Mutating a minibinder against a Pseudomonas DUF3237 protein

The target is a DUF3237 domain-containing protein from Pseudomonas, possibly just one domain of it: MFEGIELQKPGRGTATGTMTGTVKNLYTNVESFFDAEWIWRDNQEGTLRFHGTVDDLEKPGETALIGLHLDREDVSSGTYRIGDAQVKLTLIYMTFIRETGVTREYKGLEGWVELKNSYPDKPISGTLWFKTKSIVLNNYEVNLNFDITDF

The starting design is a minibinder of 68 residues: MKNKPVISFFIKFKGKMVLIPYVDGEIYPFTSSWASGDLDSDESVYEFSPEDFEKVKRISKEIAEALQ

Backbone model:
Amino acid sequence: MFEGIELQKPGRGTATGTMTGTVKNLYTNVESFFDAEWIWRDNQEGTLRFHGTVDDLEKPGETALIGLHLDREDVSSGTYRIGDAQVKLTLIYMTFIRETGVTREYKGLEGWVELKNSYPDKPISGTLWFKTKSIVLNNYEVNLNFDITDF
Amino acid sequence: MKNKPVISFFIKFKGKMVLIPYVDGEIYPFTSSWASGDLDSDESVYEFSPEDFEKVKRISKEIAEALQ
């Protein structure tokens, strides 16, 4: 622990795989191709969580992140939707300014994932779609294919 | 190739979880409900004071280098 900073998770969370798709700004109608440069995955507390990032996707100096969280890692293959009572799905789009750390988190208001899960083996793959809430005249529609083979 | 050596980890600072991507010798920390796991939060915008941001960057880089 250094100066009030405490390492919380195991180091080195890089996952192997791909996350590719599109991010559309619904206020400008500008669509960006998302091809994750860096992928993280973990299963802390029995959950399934991953995200991918792309630097300078929409704006220079900003990193874009697409993330998925399921509250159980052992879910069967199938479709999960935001608002499901049995398995809580969270989808997010997030941007942060690298120089300042200012972060805008656009949580999904509606969306789904079509998941192929190999649990207890590591590989997962599938597709997801969501639309986000608005922050100061911005919101997004995301379409993504993912194939995460190891973490 | 975009497959550069990458380390990512979480730290706790002032009661907040911070995700630390360490990519090609650089640190770009952020905090959010995503980092903290508080996925029901209404918060949409997160930021550090400039002093806290520089401190988090400095210390996290030292941690990342030690983890190599």

The site lies mostly on the target's beta strands. Binder W34 reaches from a loop into a pocket lined by target R49, H51, G67, L68, H69, I92 and M94. The binder's first strand pairs with the target backbone around Q8 and lies against target W38 and W40, while binder F53, on a helix, meets the target loop around T100.

Every statement about binding here traces back to a prediction of the interface, so structures and outcomes alike are computed rather than measured. Each mutant is made from the working design, the best binder so far, and compared with it.

The first mutant combines S8M, M17N and V45Y, and predicted binding is about the same. On the first strand, methionine 8 rests against target W40 where serine met W38. On the second, asparagine 17 only grazes target Q8, which methionine lay against. In a loop, tyrosine 45 makes fuller contact with target V102 and R104 than valine did, while binder S44 loses its hydrogen bond to target K133. Gains and losses may cancel, and the starting design stays.

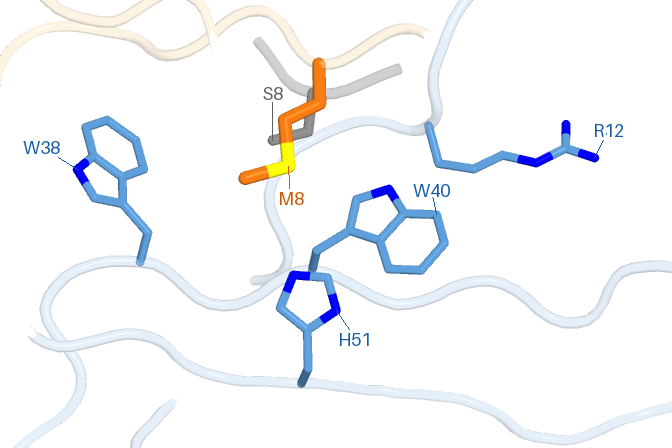
S8M, with the old side chain in gray, the new one in orange, and target R12, W38, W40 and H51 in blue. Only one of the repeated predictions is pictured each time, with dashes for its possible hydrogen bonds; the text counts only contacts that most of the models share.

S8A alone makes no real difference in silico. Alanine keeps serine's contact with target W38 and also touches W40. The hydroxyl appears dispensable beside these rings, but removing it brings no clear benefit, and the mutation is not kept.

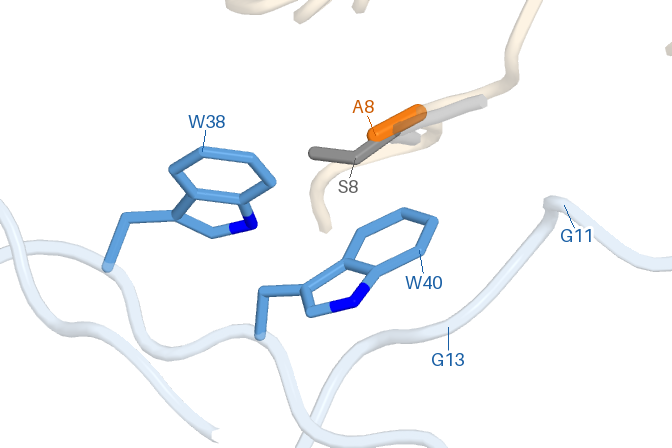
S8A beside target W38 and W40.

With E62G, predicted binding holds level, so the working design is unchanged. Neither glutamate nor glycine at this helix position has a lasting contact with the target. Glycine tends to destabilize helices, but no such cost shows here.

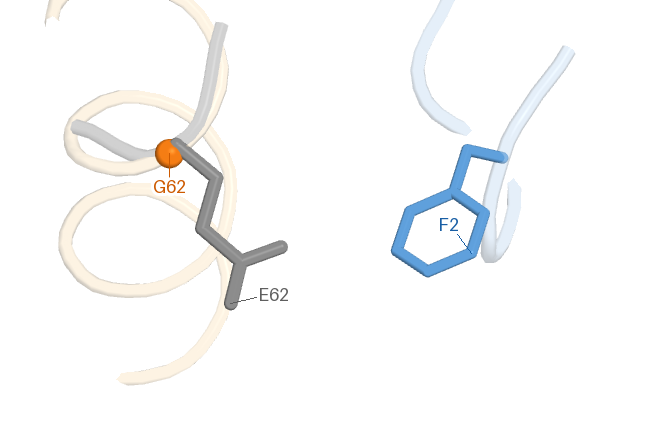
E62G with target F2.

The mutant carrying W34G, V45F and K55R is predicted to bind worse and is dropped. Beforehand, binder W34 fills its pocket and hydrogen bonds to target H51, V45 skims the target around V102, and K55 contacts target E3. The mutant cannot be placed reliably, so its contacts are unknown. Emptying the pocket is a plausible cause, though the three mutations cannot be separated.

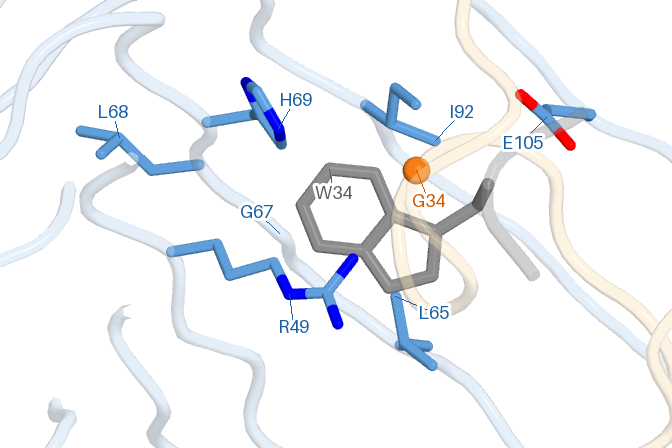
W34G among target R49, L65, G67, L68, H69, I92 and E105.

K55E is predicted to improve binding and enters the working design. The lysine, on the helix, lay against target E3 and hydrogen bonded to its backbone, whereas glutamate has no steady partner. Binder R58 also loses its salt bridge to target E3, while binder K4 gains a backbone hydrogen bond with target E37. That pairing may be worth more than the hold on the target's N-terminus, but the local contacts do not explain the gain.

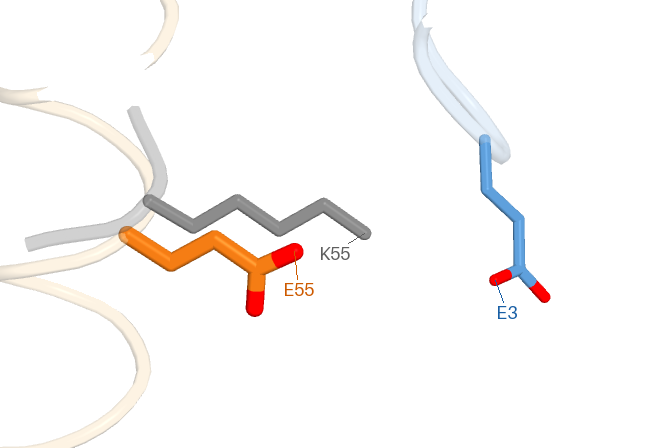
K55E with target E3.

Predicted binding is weaker with M17K, and methionine stays. It lies against target Q8, a contact that lysine does not maintain, perhaps because its charged tip prefers water. Binder W34 picks up target L65, but the backbone bond between binder K4 and target E37 disappears, which may contribute to the decline.

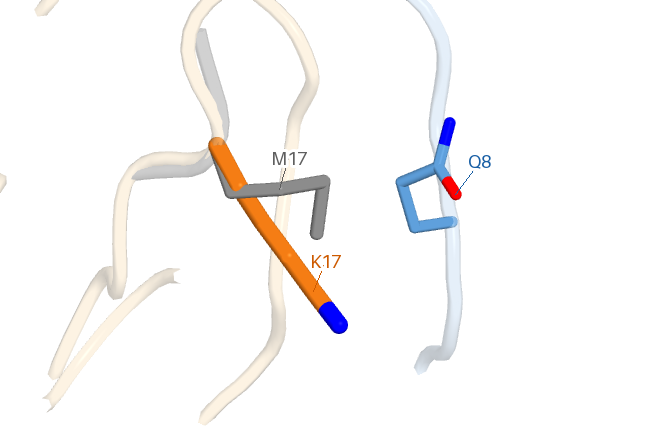
M17K with target Q8.

F53N is predicted to bind far worse and is discarded. In the working design, the phenylalanine nestles against target F96 and the stretch from R98 to G101. Asparagine touches only target T100 and hydrogen bonds to the backbone of E99. Farther away, binder K2 loses its salt bridge to target D35. A small amide seems a poor substitute for a broad nonpolar ring against this loop.

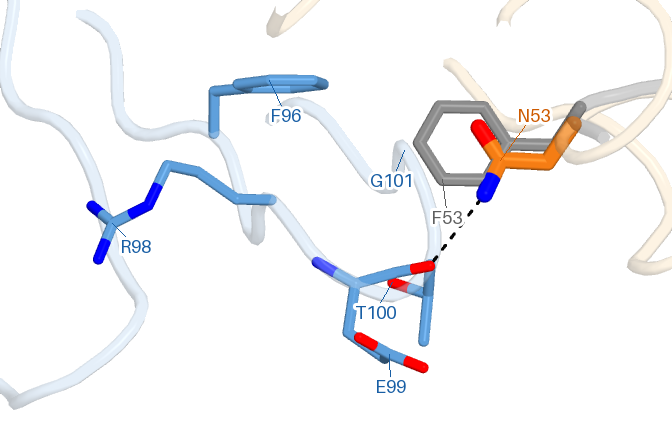
F53N beside target F96, R98, E99, T100 and G101.

P21D outperforms the working design by a wide margin in silico and is carried forward with K55E. Proline, on the second strand, simply rested against target W38. Aspartate keeps that contact and adds hydrogen bonds to target W38 and H51, whose ring NH groups are natural donors for a carboxylate. Binder L19 also gains contact with target W40, and binder Y28 with target D55. The new bonds probably matter, and removing a proline from a strand may help too.

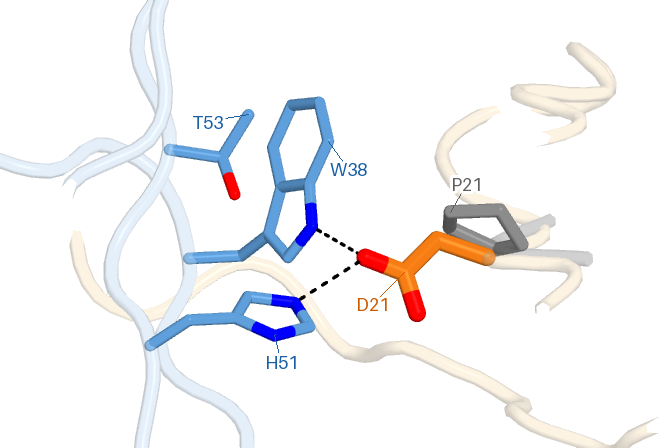
P21D beside target W38, H51 and T53.

S44D leaves predicted binding essentially unchanged and is not adopted. Both residues at this loop position pair with the backbone of target E105 and touch I135. Aspartate adds a salt bridge to target K133, but exposed charges are already well served by water, which may be why pairing them earns so little.

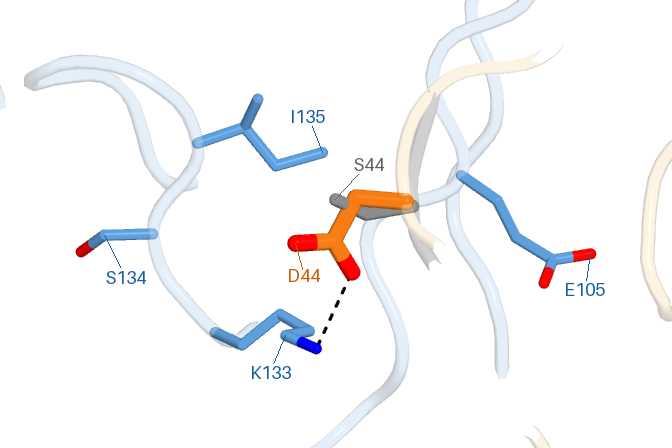
S44D with target E105, K133, S134 and I135.

Together, D21E, L39V and D42G are predicted to impair binding, and none is kept. The longer glutamate 21 forms a salt bridge with target R98 in place of the hydrogen bonds to W38 and H51. In the binder's loop, valine 39 loses leucine's contacts with target H69, T90 and K107, and glycine 42 loses a backbone hydrogen bond to target K133. The whole binder also shifts, so the blame cannot be assigned to one mutation.

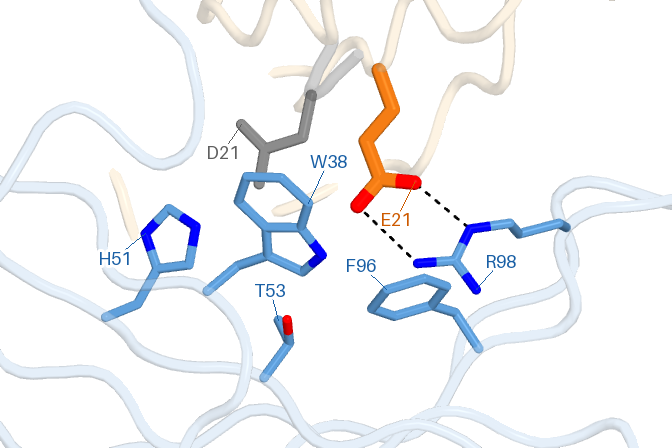
D21E with target W38, H51, T53, F96 and R98.

S32E underperforms in silico and is set aside. The loop serine hydrogen bonds to target E105, whereas glutamate hardly meets it. Nearby, binder W34 loses its contacts with target R49. Replacing a hydrogen bond donor with a negative charge beside an acidic residue probably causes repulsion and disturbs the loop.

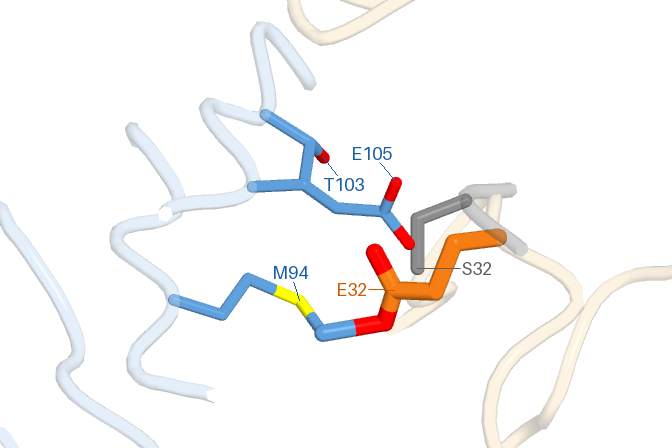
S32E near target M94, T103 and E105.

Predicted binding is far weaker for the combination of W34F, S44P and F53L, which is discarded. No dependable model of the complex emerges, leaving only the old contacts as clues. Phenylalanine 34 lacks the ring NH for bonding to target H51, proline 44 lacks a backbone NH where serine paired with target E105, and leucine 53 offers no ring to target F96 and its neighboring loop. Any of these could contribute.

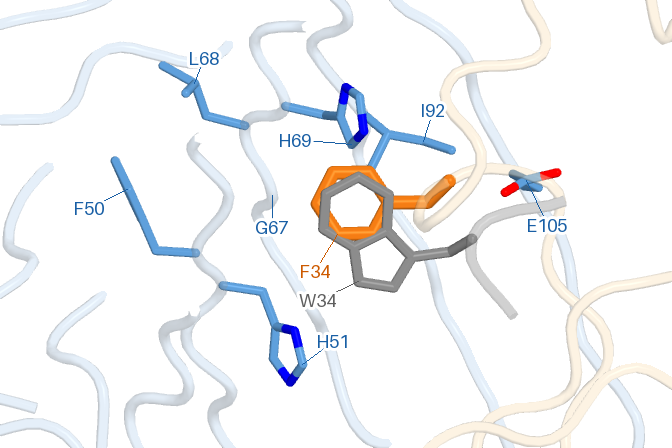
W34F among target F50, H51, G67, L68, H69, I92 and E105.

The mutant with F10W, M17K and S41E is predicted to bind better, and all three join the working design. On the first strand, tryptophan 10 keeps phenylalanine's backbone bond to target Q8 and its contact with W40, but leans on Q8 and lets go of K9. Lysine 17 again loses target Q8, while glutamate 41 preserves the loop's backbone bond to target K107. Since M17K alone was unfavorable in an earlier design, the gain may come from the larger ring or from an acid near target K107, but neither is tested alone.

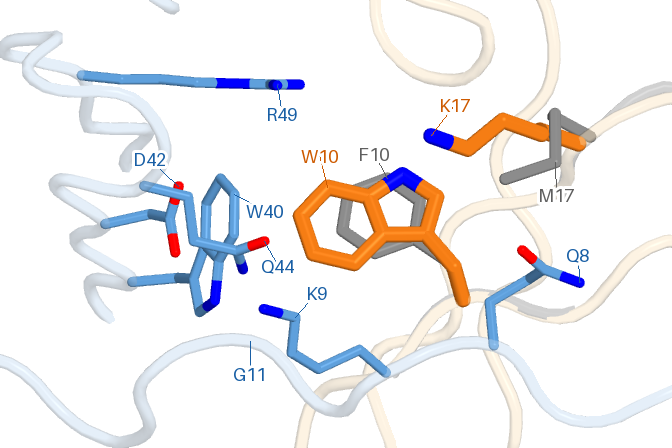
F10W and M17K with target residues including Q8, K9 and W40.

F13H, K14I and W34F together are predicted to impair binding severely, and the working design stands. The mutant's position on the target is too uncertain to read contacts from. Beforehand, binder F13 only brushes target G4 and binder K14 has no stable partner, while W34 fills the pocket. That makes W34F the natural suspect, although the other mutations could disturb the binder's fold.

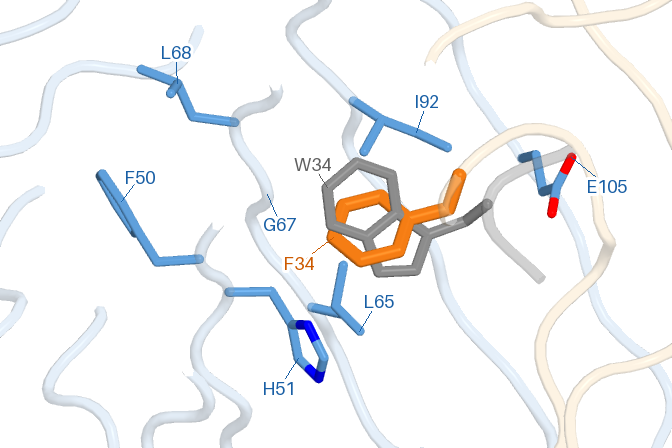
W34F with target F50, H51, L65, G67, L68, I92 and E105.

With D40E, predicted binding is weaker, so aspartate stays. Either acid at this loop position forms a salt bridge with target K88, leaving no obvious local explanation. Elsewhere, binder N3 gains contact with target I39 and binder K2 loses its salt bridge to target D35.

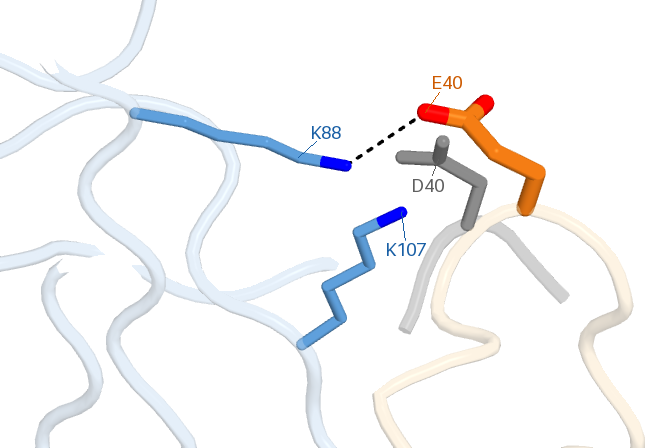
D40E with target K88 and K107.

P5Q is predicted to bind about as well as the working design and is not retained. Glutamine, in the binder's opening loop, lies against target T14 and hydrogen bonds to it, where proline made only glancing contact. The salt bridge from binder K2 to target D35 is lost here too, possibly offsetting the new bond.

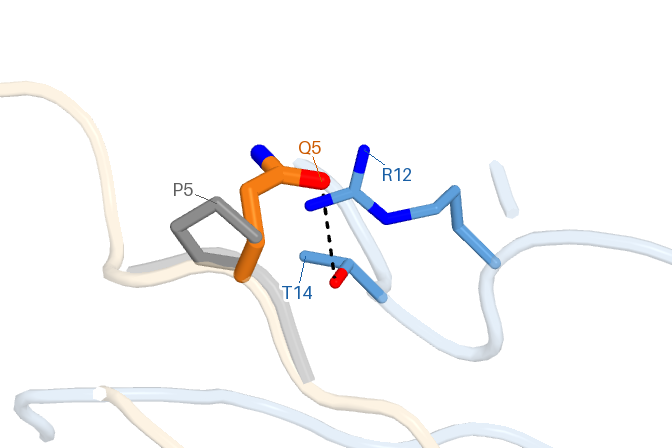
P5Q near target R12 and T14.

L39Y underperforms badly in silico, and leucine is kept. Leucine sits against target H69 and T90, with a backbone hydrogen bond to K107. Tyrosine gives these up and touches target K88 instead, while binder W10 and L19 both lose contact with target W40. The longer, rigid side chain probably fails to fit leucine's niche, with effects across the interface.

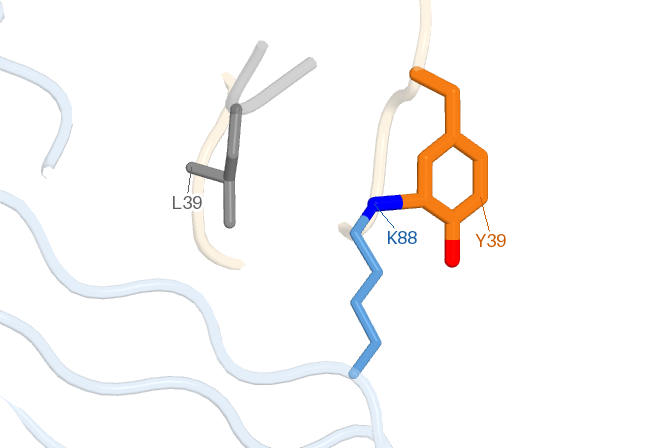
L39Y near target K88, with the old binder laid onto the new pose.

The best design overall carries F10W, M17K, P21D, S41E and K55E, and its predicted binding is far stronger than the starting design's, with a confidently modelled interface. Its sequence is: MKNKPVISFWIKFKGKKVLIDYVDGEIYPFTSSWASGDLDEDESVYEFSPEDFEEVKRISKEIAEALQ

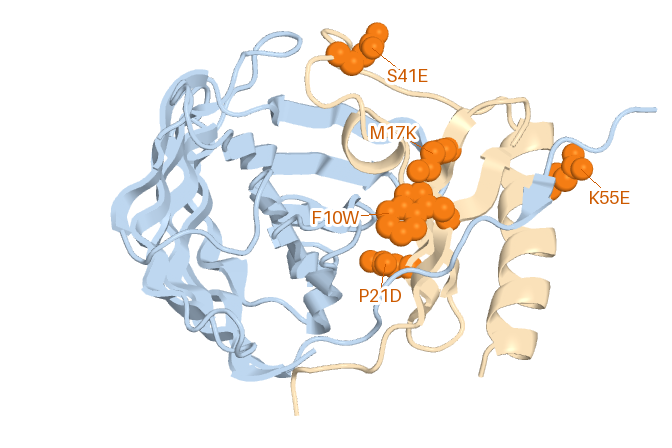
The whole final complex, with the target in pale blue, the binder in pale orange and the side chains that differ from the start as orange spheres.

For this target, the predictions favor well-fitted nonpolar anchors: tryptophan at binder position 34 in the pocket by target H51 and I92, phenylalanine at 53 against target F96 and the adjoining loop, and leucine at 39 against target H69 and T90. Single mutations support the last two. Every mutant lacking W34 is predicted to bind worse, though each carries other changes too. At binder position 10, either phenylalanine or tryptophan lies against target W40.

Among polar residues, the predictions most clearly favor aspartate at binder position 21, within reach of target W38 and H51. They also prefer serine to glutamate at 32 beside target E105, aspartate to glutamate at 40 beside target K88, and glutamate to lysine at 55. Backbone pairing with target Q8, E37, T103 and E105 frames the modelled interface, while binder positions 5, 8, 44 and 62 tolerate the single mutations tried. The predictions argue against shrinking the aromatic anchors, putting tyrosine at 39 or facing target E105 with an acid at 32, and against assuming that an extra surface salt bridge or hydrogen bond will help.